The starting design was a 126-residue nanobody that lay across the helices and strands of a D,D-heptose 1,7-bisphosphate phosphatase from Alphaproteobacteria, touching it with all three CDR loops. Every structure and outcome described here was computed, and none was measured.

Target sequence: MVKKAGTPSVFLDRDGVIVKAHIKNNKPFAVNNIDDFEILPGVKEAIQSLKDLDFLVVVVTNQPDISKGLINANTLNKMHEILMSELAIDDIKFCPHISENNCSCRKPKPGMLLEASSEHLIDLNNSYMIGDRISDIEAGNSAGCKCIFIDYDYSETKGKKIGTSMIVRSLPQAVDLIKKL

Starting nanobody: QVQLQESGGGLVQAGGSLTLSCAVSGLNFGLYHPGWFRQAPGKEREFVAAIHKSGRRTYYTDSVKGRFTISRDNAKNTVFLQMNSLKPEDTAVYYCAAGPSFSPSFVRLEEYYQYWGQGTQVTVSS

A model of the two together, with the target as the first chain:
């Protein structure tokens, strides 16, 4: 038996996993207005189930709209306060960069997951990454997590390898799968 | 009502030490990332230090590295700034602040801190 150095976590993408994404041309985008920021059905209960299983729950989200000037810090702070007040989330990590910045934090790079692991002493090998985009799965795999893909049939996934065999249609379904494992 | 209250400022000779405290009330302190900023006369407010909610990751502006230490005590809802080897250029009003989420790239930017104290004066004489 391999001794666990830390606590397992479930890492969650924000948009399409926790909150409703804005869909344009069959591609997901973050909402930029607080009035449109809506927690998806069943998410609160799904997250509580993860906490009942002794997981940490850490949100890891790409927020390039900050760098693009499409959302300001005050609005982002209010959105994240809503998530912390409504959901049993332990931490929220965000990356404000566009891909041209070549940062270490923007998914598909694993930087936010690795940072959270260091901060919370997370056992990554017994942790999960749940996301609705290929970049989420790549970030999770690069960090050494098990990955669960929420498949909304986005055009970007057409003809592509997803990087995991664990495919579901919602966060509640992902949590049901975790309970069986 | 969220309140951040700094204390521990004062007058100190160069080379001396001070400990600043910031008592936080009206929010779940364990879920927030506190930081310290300072503003010298005639200058813009600048980042000094920040600490992750876990207490395990800290950030400092270059001019204070090795001299200042940020820490937090979640049982007391308090964040501290230990300031050693003080220099006249450290003279400023020091503000504590707190934000709900964290990006290492933006931890130094004051707009990502939602709540602010009123500040405490630190004066370092030569």
């Amino acid at each position: 038996m391999v001794k666990k150095a830390g606590t397992p976590s479930v890492f969650l993408d924000r948009d399409g996993v926790i909150v409703k994404a804005h869909i344009k041309n069959n591609k997901p985008f973050a909402v930029n207005n607080i009035d449109d920021f809506e927690i998806l059905p069943g998410v609160k209960e799904a997250i509580q189930s993860l906490k009942d299983l002794d997981f940490l729950v850490v949100v890891v989200t790409n927020q390039p709209d900050i760098s693009k000037g499409l959302i300001n810090a005050n609005t982002l702070n209010k959105m994240h306060e809503i998530l912390m007040s409504e959901l049993a989330i332990d931490d929220i990590k965000f990356c404000p960069h566009i891909s041209e910045n070549n940062c270490s934090c923007r998914k598909p790079k694993p930087g936010m997951l690795l940072e959270a692991s260091s901060e919370h002493l997370i056992d990554l090998n017994n942790s999960y990454m749940i996301g609705d985009r290929i970049s989420d799965i790549e970030a999770g795999n690069s960090a050494g997590c098990k990955c669960i893909f929420i498949d909304y049939d986005y055009s970007e996934t057409k003809g592509k390898k997803i990087g995991t065999s664990m495919i579901v249609r919602s966060l509640p379904q992902a949590v049901d799968l975790i309970k069986k494992l | 009502q969220v309140q951040l209250q700094e204390s521990g400022g004062g007058l100190v000779q160069a080379g001396g030490s001070l400990t600043l405290s910031c008592a936080v009330s009206g929010l779940n302190f364990g879920l927030y990332h506190p930081g310290w900023f300072r503003q010298a006369p005639g200058k813009e407010r600048e980042f000094v230090a920040a600490i992750h909610k876990s207490g395990r990751r800290t950030y400092y502006t270059d001019s204070v590295k090795g001299r200042f230490t940020i820490s937090r005590d979640n049982a007391k809802n308090t964040v501290f700034l230990q300031m050693n080897s003080l220099k006249p250029e450290d003279t400023a009003v020091y503000y504590c602040a707190a934000g709900p989420s964290f990006s290492p790239s933006f931890v130094r930017l004051e707009e990502y801190y939602q709540y602010w104290g009123q500040g405490t004066q630190v004066t370092v004489s030569s």

Residues are numbered sequentially along each chain, not by an antibody scheme. CDR1 rested on the target helix bearing E81 and M84. CDR2 presented basic side chains to the target's acidic D91 and E119, while CDR3 formed backbone hydrogen bonds with target I92 and F94 and set aromatic rings against target I66 and F94.

The first candidate combined Y32->R, S103->L, P104->M and Y115->F. Both binder tyrosines had hydrogen-bonded to target E81, S103 had bonded to the backbone of target F94, and P104 had rested on target E115. The candidate ranked far lower than the start and could not be placed reliably. Loss of the hydrogen-bonding hydroxyls may have contributed, but no single replacement could be blamed.

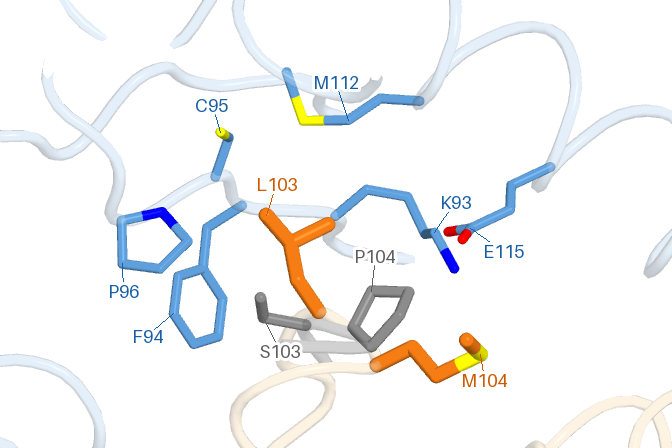
S103->L and P104->M are overlaid on the earlier pose near target F94 and E115, with old side chains gray, new ones orange and target residues blue. Here and below, any dashes link polar atoms that lie close in one sampled model; the text goes by what most predictions agree on, which may be fewer bonds.

Next, R57->Y replaced an arginine that formed a salt bridge with target E119 and a hydrogen bond with target S118. This was predicted to weaken binding greatly, and no dependable pose emerged. A neutral ring probably could not stand in for a positive charge beside the glutamate.

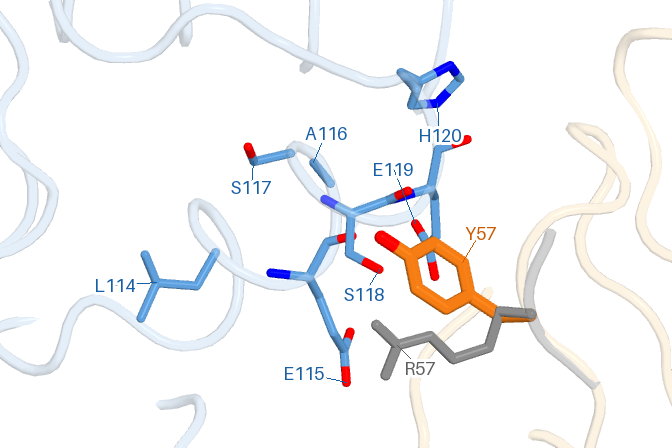
R57->Y is overlaid on the earlier pose near target S118 and E119.

Y112->F removed the hydroxyl from a CDR3 ring lying against target I66, A73 and F94. The candidate was far superior by the score and became the best design so far. F112 stayed against target A73 and F94 and made a backbone hydrogen bond to target N77, while binder S105 gained contact with target P96. This largely nonpolar patch presumably suited a ring with no hydroxyl to desolvate.

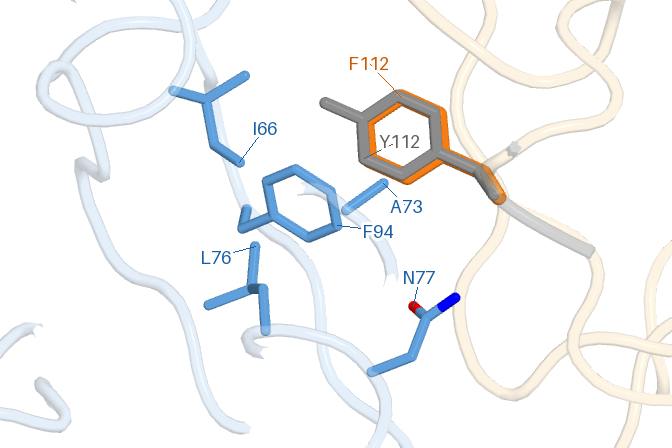
Y112->F is shown among target I66, A73, N77 and F94.

With F112 carried forward, S54->R lengthened a CDR2 serine that hydrogen-bonded to the backbone of target E119. It ranked far lower. The arginine lay against target E119 and H120 and bonded to H120 instead, and binder R57 lost its bond to target S118. The long cation may have disturbed an already basic loop.

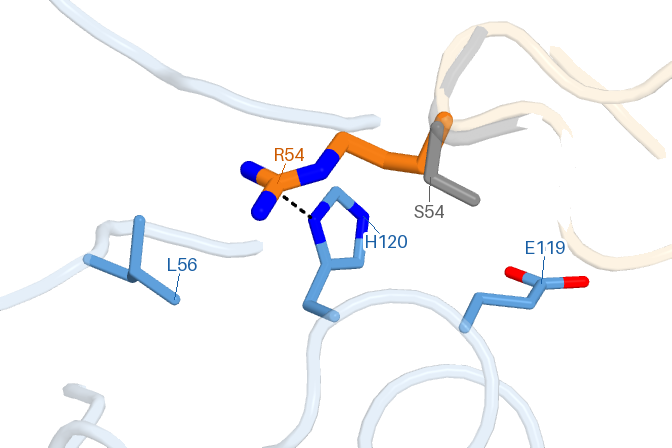
S54->R is shown beside target E119 and H120.

S54->N offered the same target backbone an amide in place of the hydroxyl. The replacement was predicted to be strongly deleterious. N54 kept the hydrogen bond, but binder R56 lost its own bond to target E119, and binder R57 lost its salt bridge. The larger group apparently fitted at its neighbors' expense.

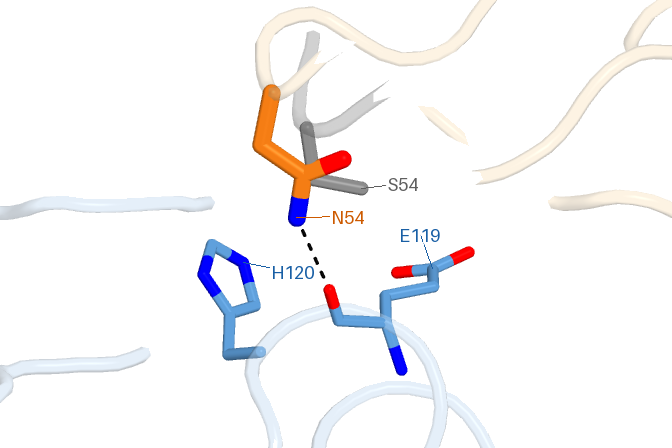
S54->N is shown near target E119 and H120.

In CDR3, P100->V replaced a proline touching target N77, E81 and M84. The change was predicted to be neutral and was not kept. Valine met target H80, E81 and M84, while binder Q114 took up contact with target N77, suggesting an even exchange of packing.

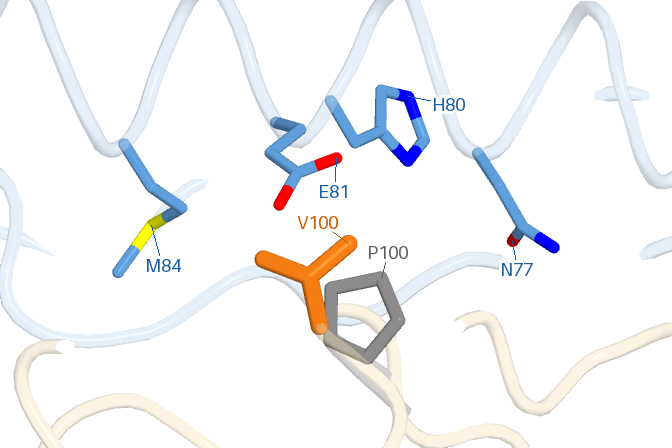
P100->V is shown against target N77, H80, E81 and M84.

S54->V put a nonpolar branch where the serine had bonded to target E119. This candidate was inferior by the score. Valine touched target H120, but the hydrogen bond and binder R57's salt bridge were gone, and the new packing probably did not repay those losses.

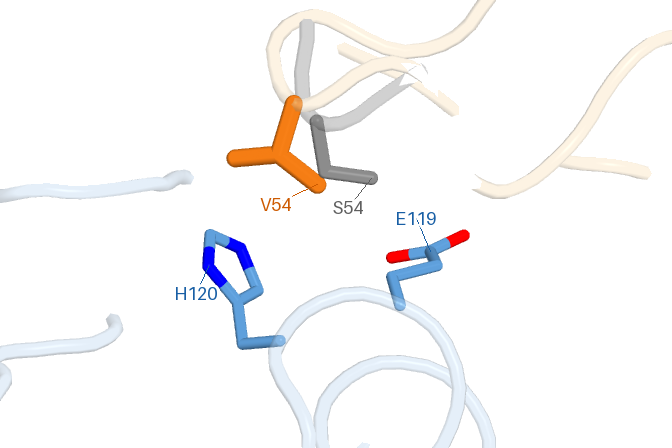
S54->V is shown facing target E119 and H120.

In CDR1, Y32->K replaced a ring that covered target E81 and M84 and hydrogen-bonded to E81. Binding was predicted to weaken sharply, and the binder's placement became uncertain. A charge complementary to the glutamate seemed a poor substitute for the tyrosine's flat surface and hydroxyl.

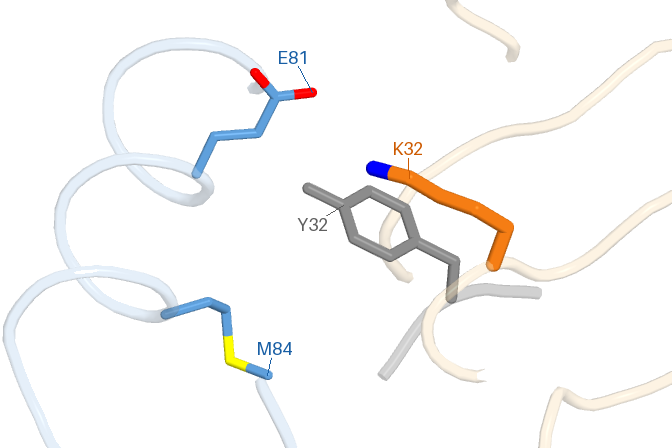
Y32->K is shown with target E81 and M84.

S54->T added a methyl group to the serine that bonded to the backbone of target E119. It ranked higher and joined F112 in the best design so far. Threonine preserved the bond and also packed against target E119 and H120. Since similarly shaped valine and larger polar residues had all ranked lower, the site appeared to favor a compact hydroxyl-bearing residue, with room for a methyl.

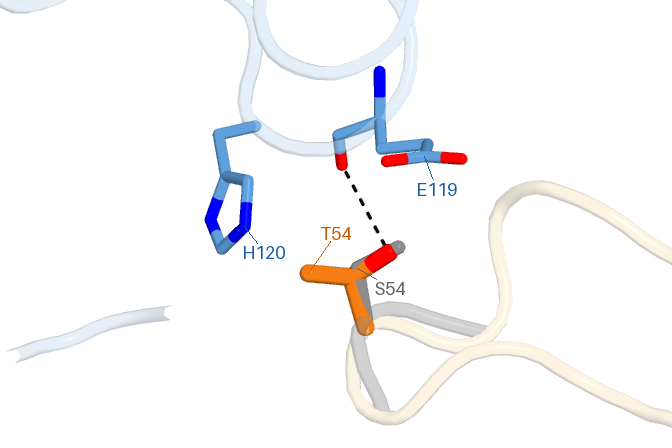
S54->T is shown next to target E119 and H120.

The next candidate carried Y32->K, P104->T, F106->W and E111->F. On the target, the tyrosine had touched E81 and M84, the proline E115, the phenylalanine F94 and P96, and the glutamate A73. The combination was far inferior by the score and gave no trustworthy pose. Y32->K had been predicted to be deleterious alone and might have sufficed, so the others could not be judged.

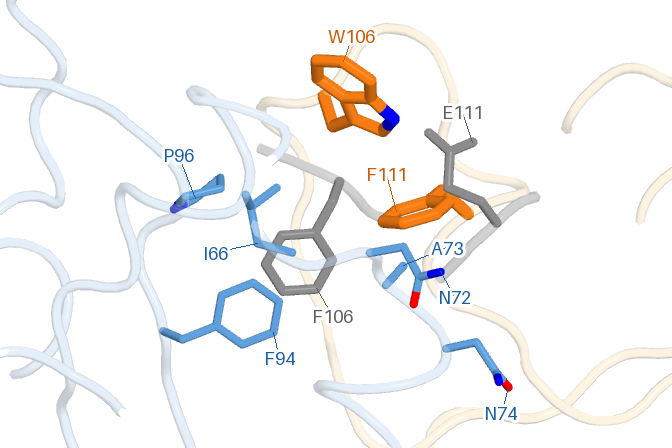
E111->F and F106->W are overlaid on the earlier pose near target A73, F94 and P96.

T54->D, R56->P, S101->R and F112->L came together. Binder T54 and R56 had bonded to the backbone of target E119, S101 had touched target F94, and F112 had covered the nonpolar patch. The candidate ranked far lower and adopted a different pose. D54 paired with target K4, and R101 bonded to the backbones of target M84, L87 and I89, while P56 had no stable partner and L112 only grazed target M84. Altering anchors in both loops probably undid the original fit.

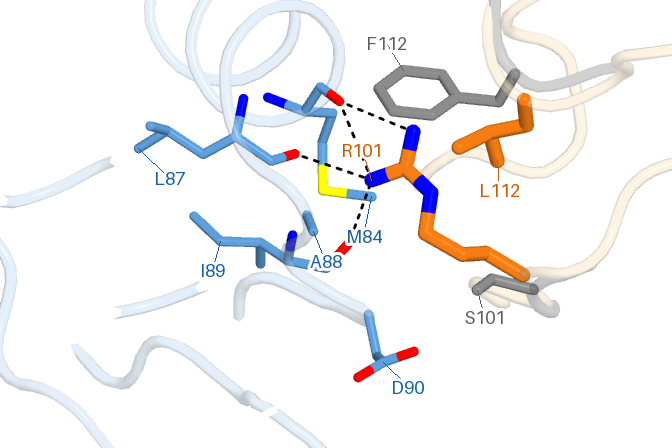
S101->R and F112->L are shown near target M84, L87 and I89, with the earlier binder overlaid on this candidate's pose.

Another candidate joined L31->F, R57->Y, S101->N and S103->P. The leucine had touched target M84, the arginine had held target S118 and E119, and both serines had met target F94, S103 only faintly. The set was predicted to be highly deleterious. F31 stayed on target M84 and N101 bonded to target N77 and H80, but P103 made no lasting contact and Y57 merely leaned on target E119. The missing salt bridge was a plausible cause, given the result for R57->Y alone.

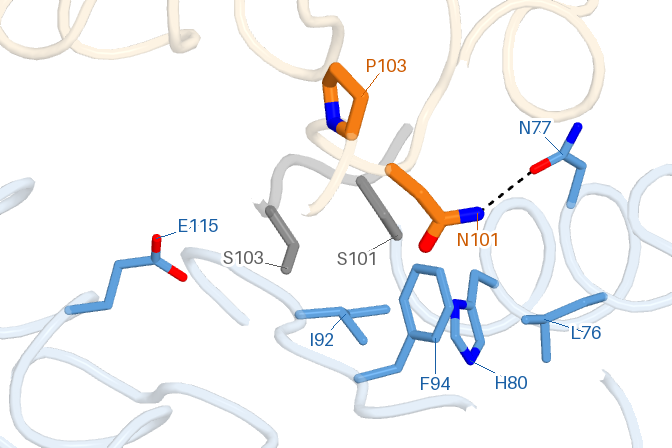
S101->N and S103->P are shown with target N77, H80, F94 and E115.

R56->G, S101->T, F106->Y and Y113->Q followed. On the target, the arginine had engaged E119 and L121, the serine F94, and the phenylalanine F94 and P96, while the tyrosine had scarcely reached N77. This candidate ranked far lower. Without a reliable pose, contacts could not explain why.

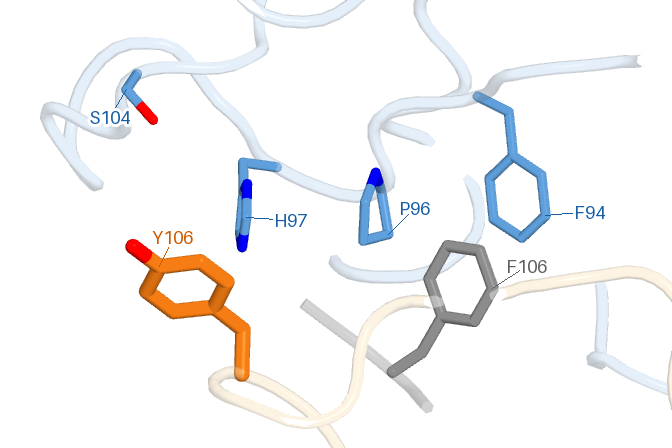
F106->Y is overlaid on the earlier pose beside target F94 and P96.

R56->E reversed the charge of a residue that bonded to the backbone of target E119 and lay against target L121. It was predicted to weaken binding greatly. The glutamate retained only packing on target E119, and binder F112 lost touch with target I66. A carboxylate cannot donate a hydrogen bond, and it was probably also repelled by the acidic surface.

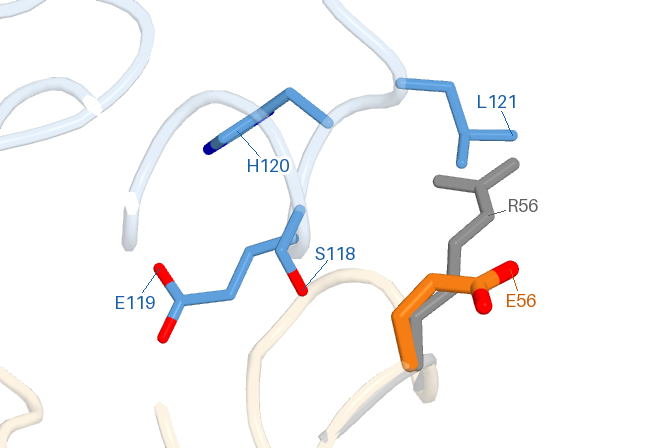
R56->E is shown near target E119 and L121.

P100->A trimmed the proline resting on target N77, E81 and M84. The result was far inferior by the score. Alanine hardly reached target M84, and despite new contacts elsewhere, binder Y32 slipped off that methionine and binder F102 lost a backbone bond to target K93. Because valine had been tolerated, lost bulk seemed a likelier cause than loss of the ring.

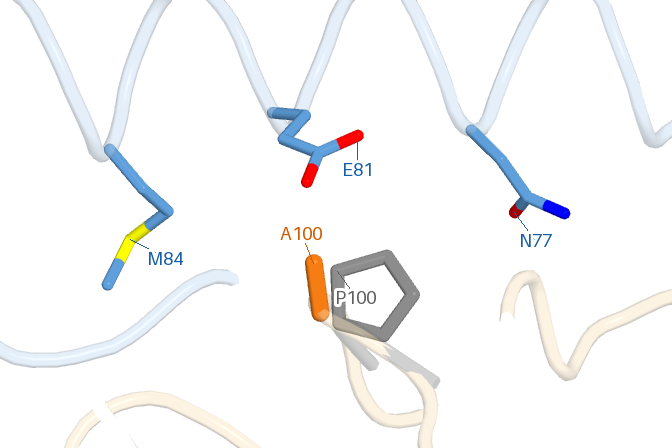
P100->A is shown opposite target N77, E81 and M84.

L31->K, P100->I, S101->A and Q114->N were then combined. Binder L31 and P100 had shared target M84, S101 had touched target F94, and Q114 had only brushed the helix around target N77. The combination was predicted to strengthen binding and was kept. K31 packed on target M84 and bonded to its backbone, I100 met target H80 and M84, A101 stayed on target F94, and N114 bonded to the backbone of target N77. Binder H33 and E111 gained bonds to target D91 and N77, respectively, although Y32 left target M84. A closer fit along the helix may have been responsible, but no replacement could be credited alone.

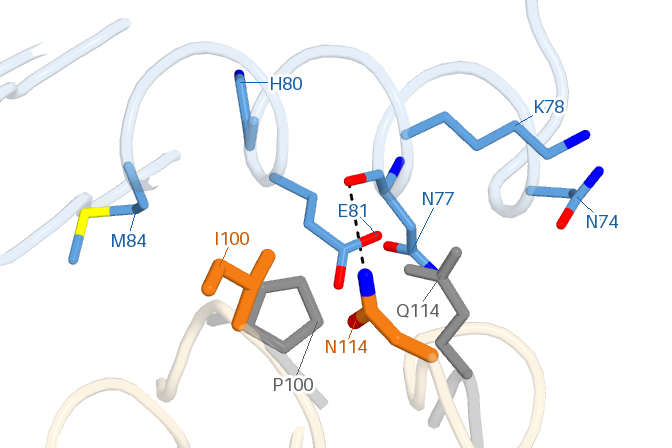
P100->I and Q114->N are shown along target N77, H80, E81 and M84.

This candidate was the best overall and ranked far higher than the start, carrying L31->K, S54->T, P100->I, S101->A, Y112->F and Q114->N.

Final nanobody: QVQLQESGGGLVQAGGSLTLSCAVSGLNFGKYHPGWFRQAPGKEREFVAAIHKTGRRTYYTDSVKGRFTISRDNAKNTVFLQMNSLKPEDTAVYYCAAGIAFSPSFVRLEEFYNYWGQGTQVTVSS

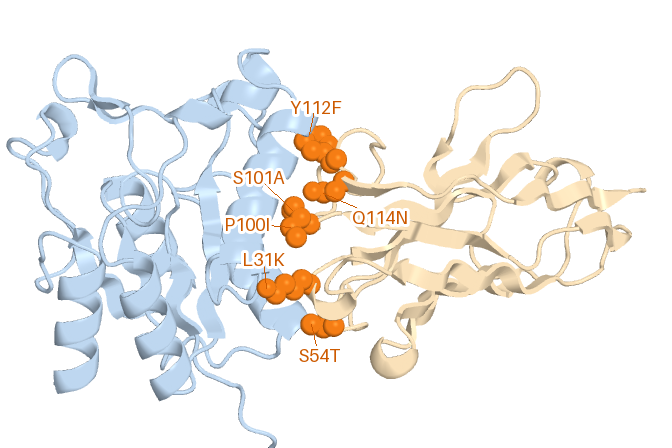
The whole final complex is shown with the target pale blue, the binder pale orange and side chains that differ from the start as orange spheres.

The predictions favored a binder that met the region around target E119 with arginines at 56 and 57 and a small hydroxyl-bearing residue, preferably threonine, at 54. On the nonpolar patch around target F94, they favored phenylalanine over tyrosine at binder position 112, alongside the retained F106. Along the target helix, the best design kept Y32 and Y115 bonded to target E81 and placed a nonpolar side chain larger than alanine at 100. The changes to avoid, by these predictions, were removing or reversing the charges at binder positions 56 and 57, putting a bulky or hydroxyl-free residue at 54, shrinking 100, and trading the ring at 32 for a flexible cation.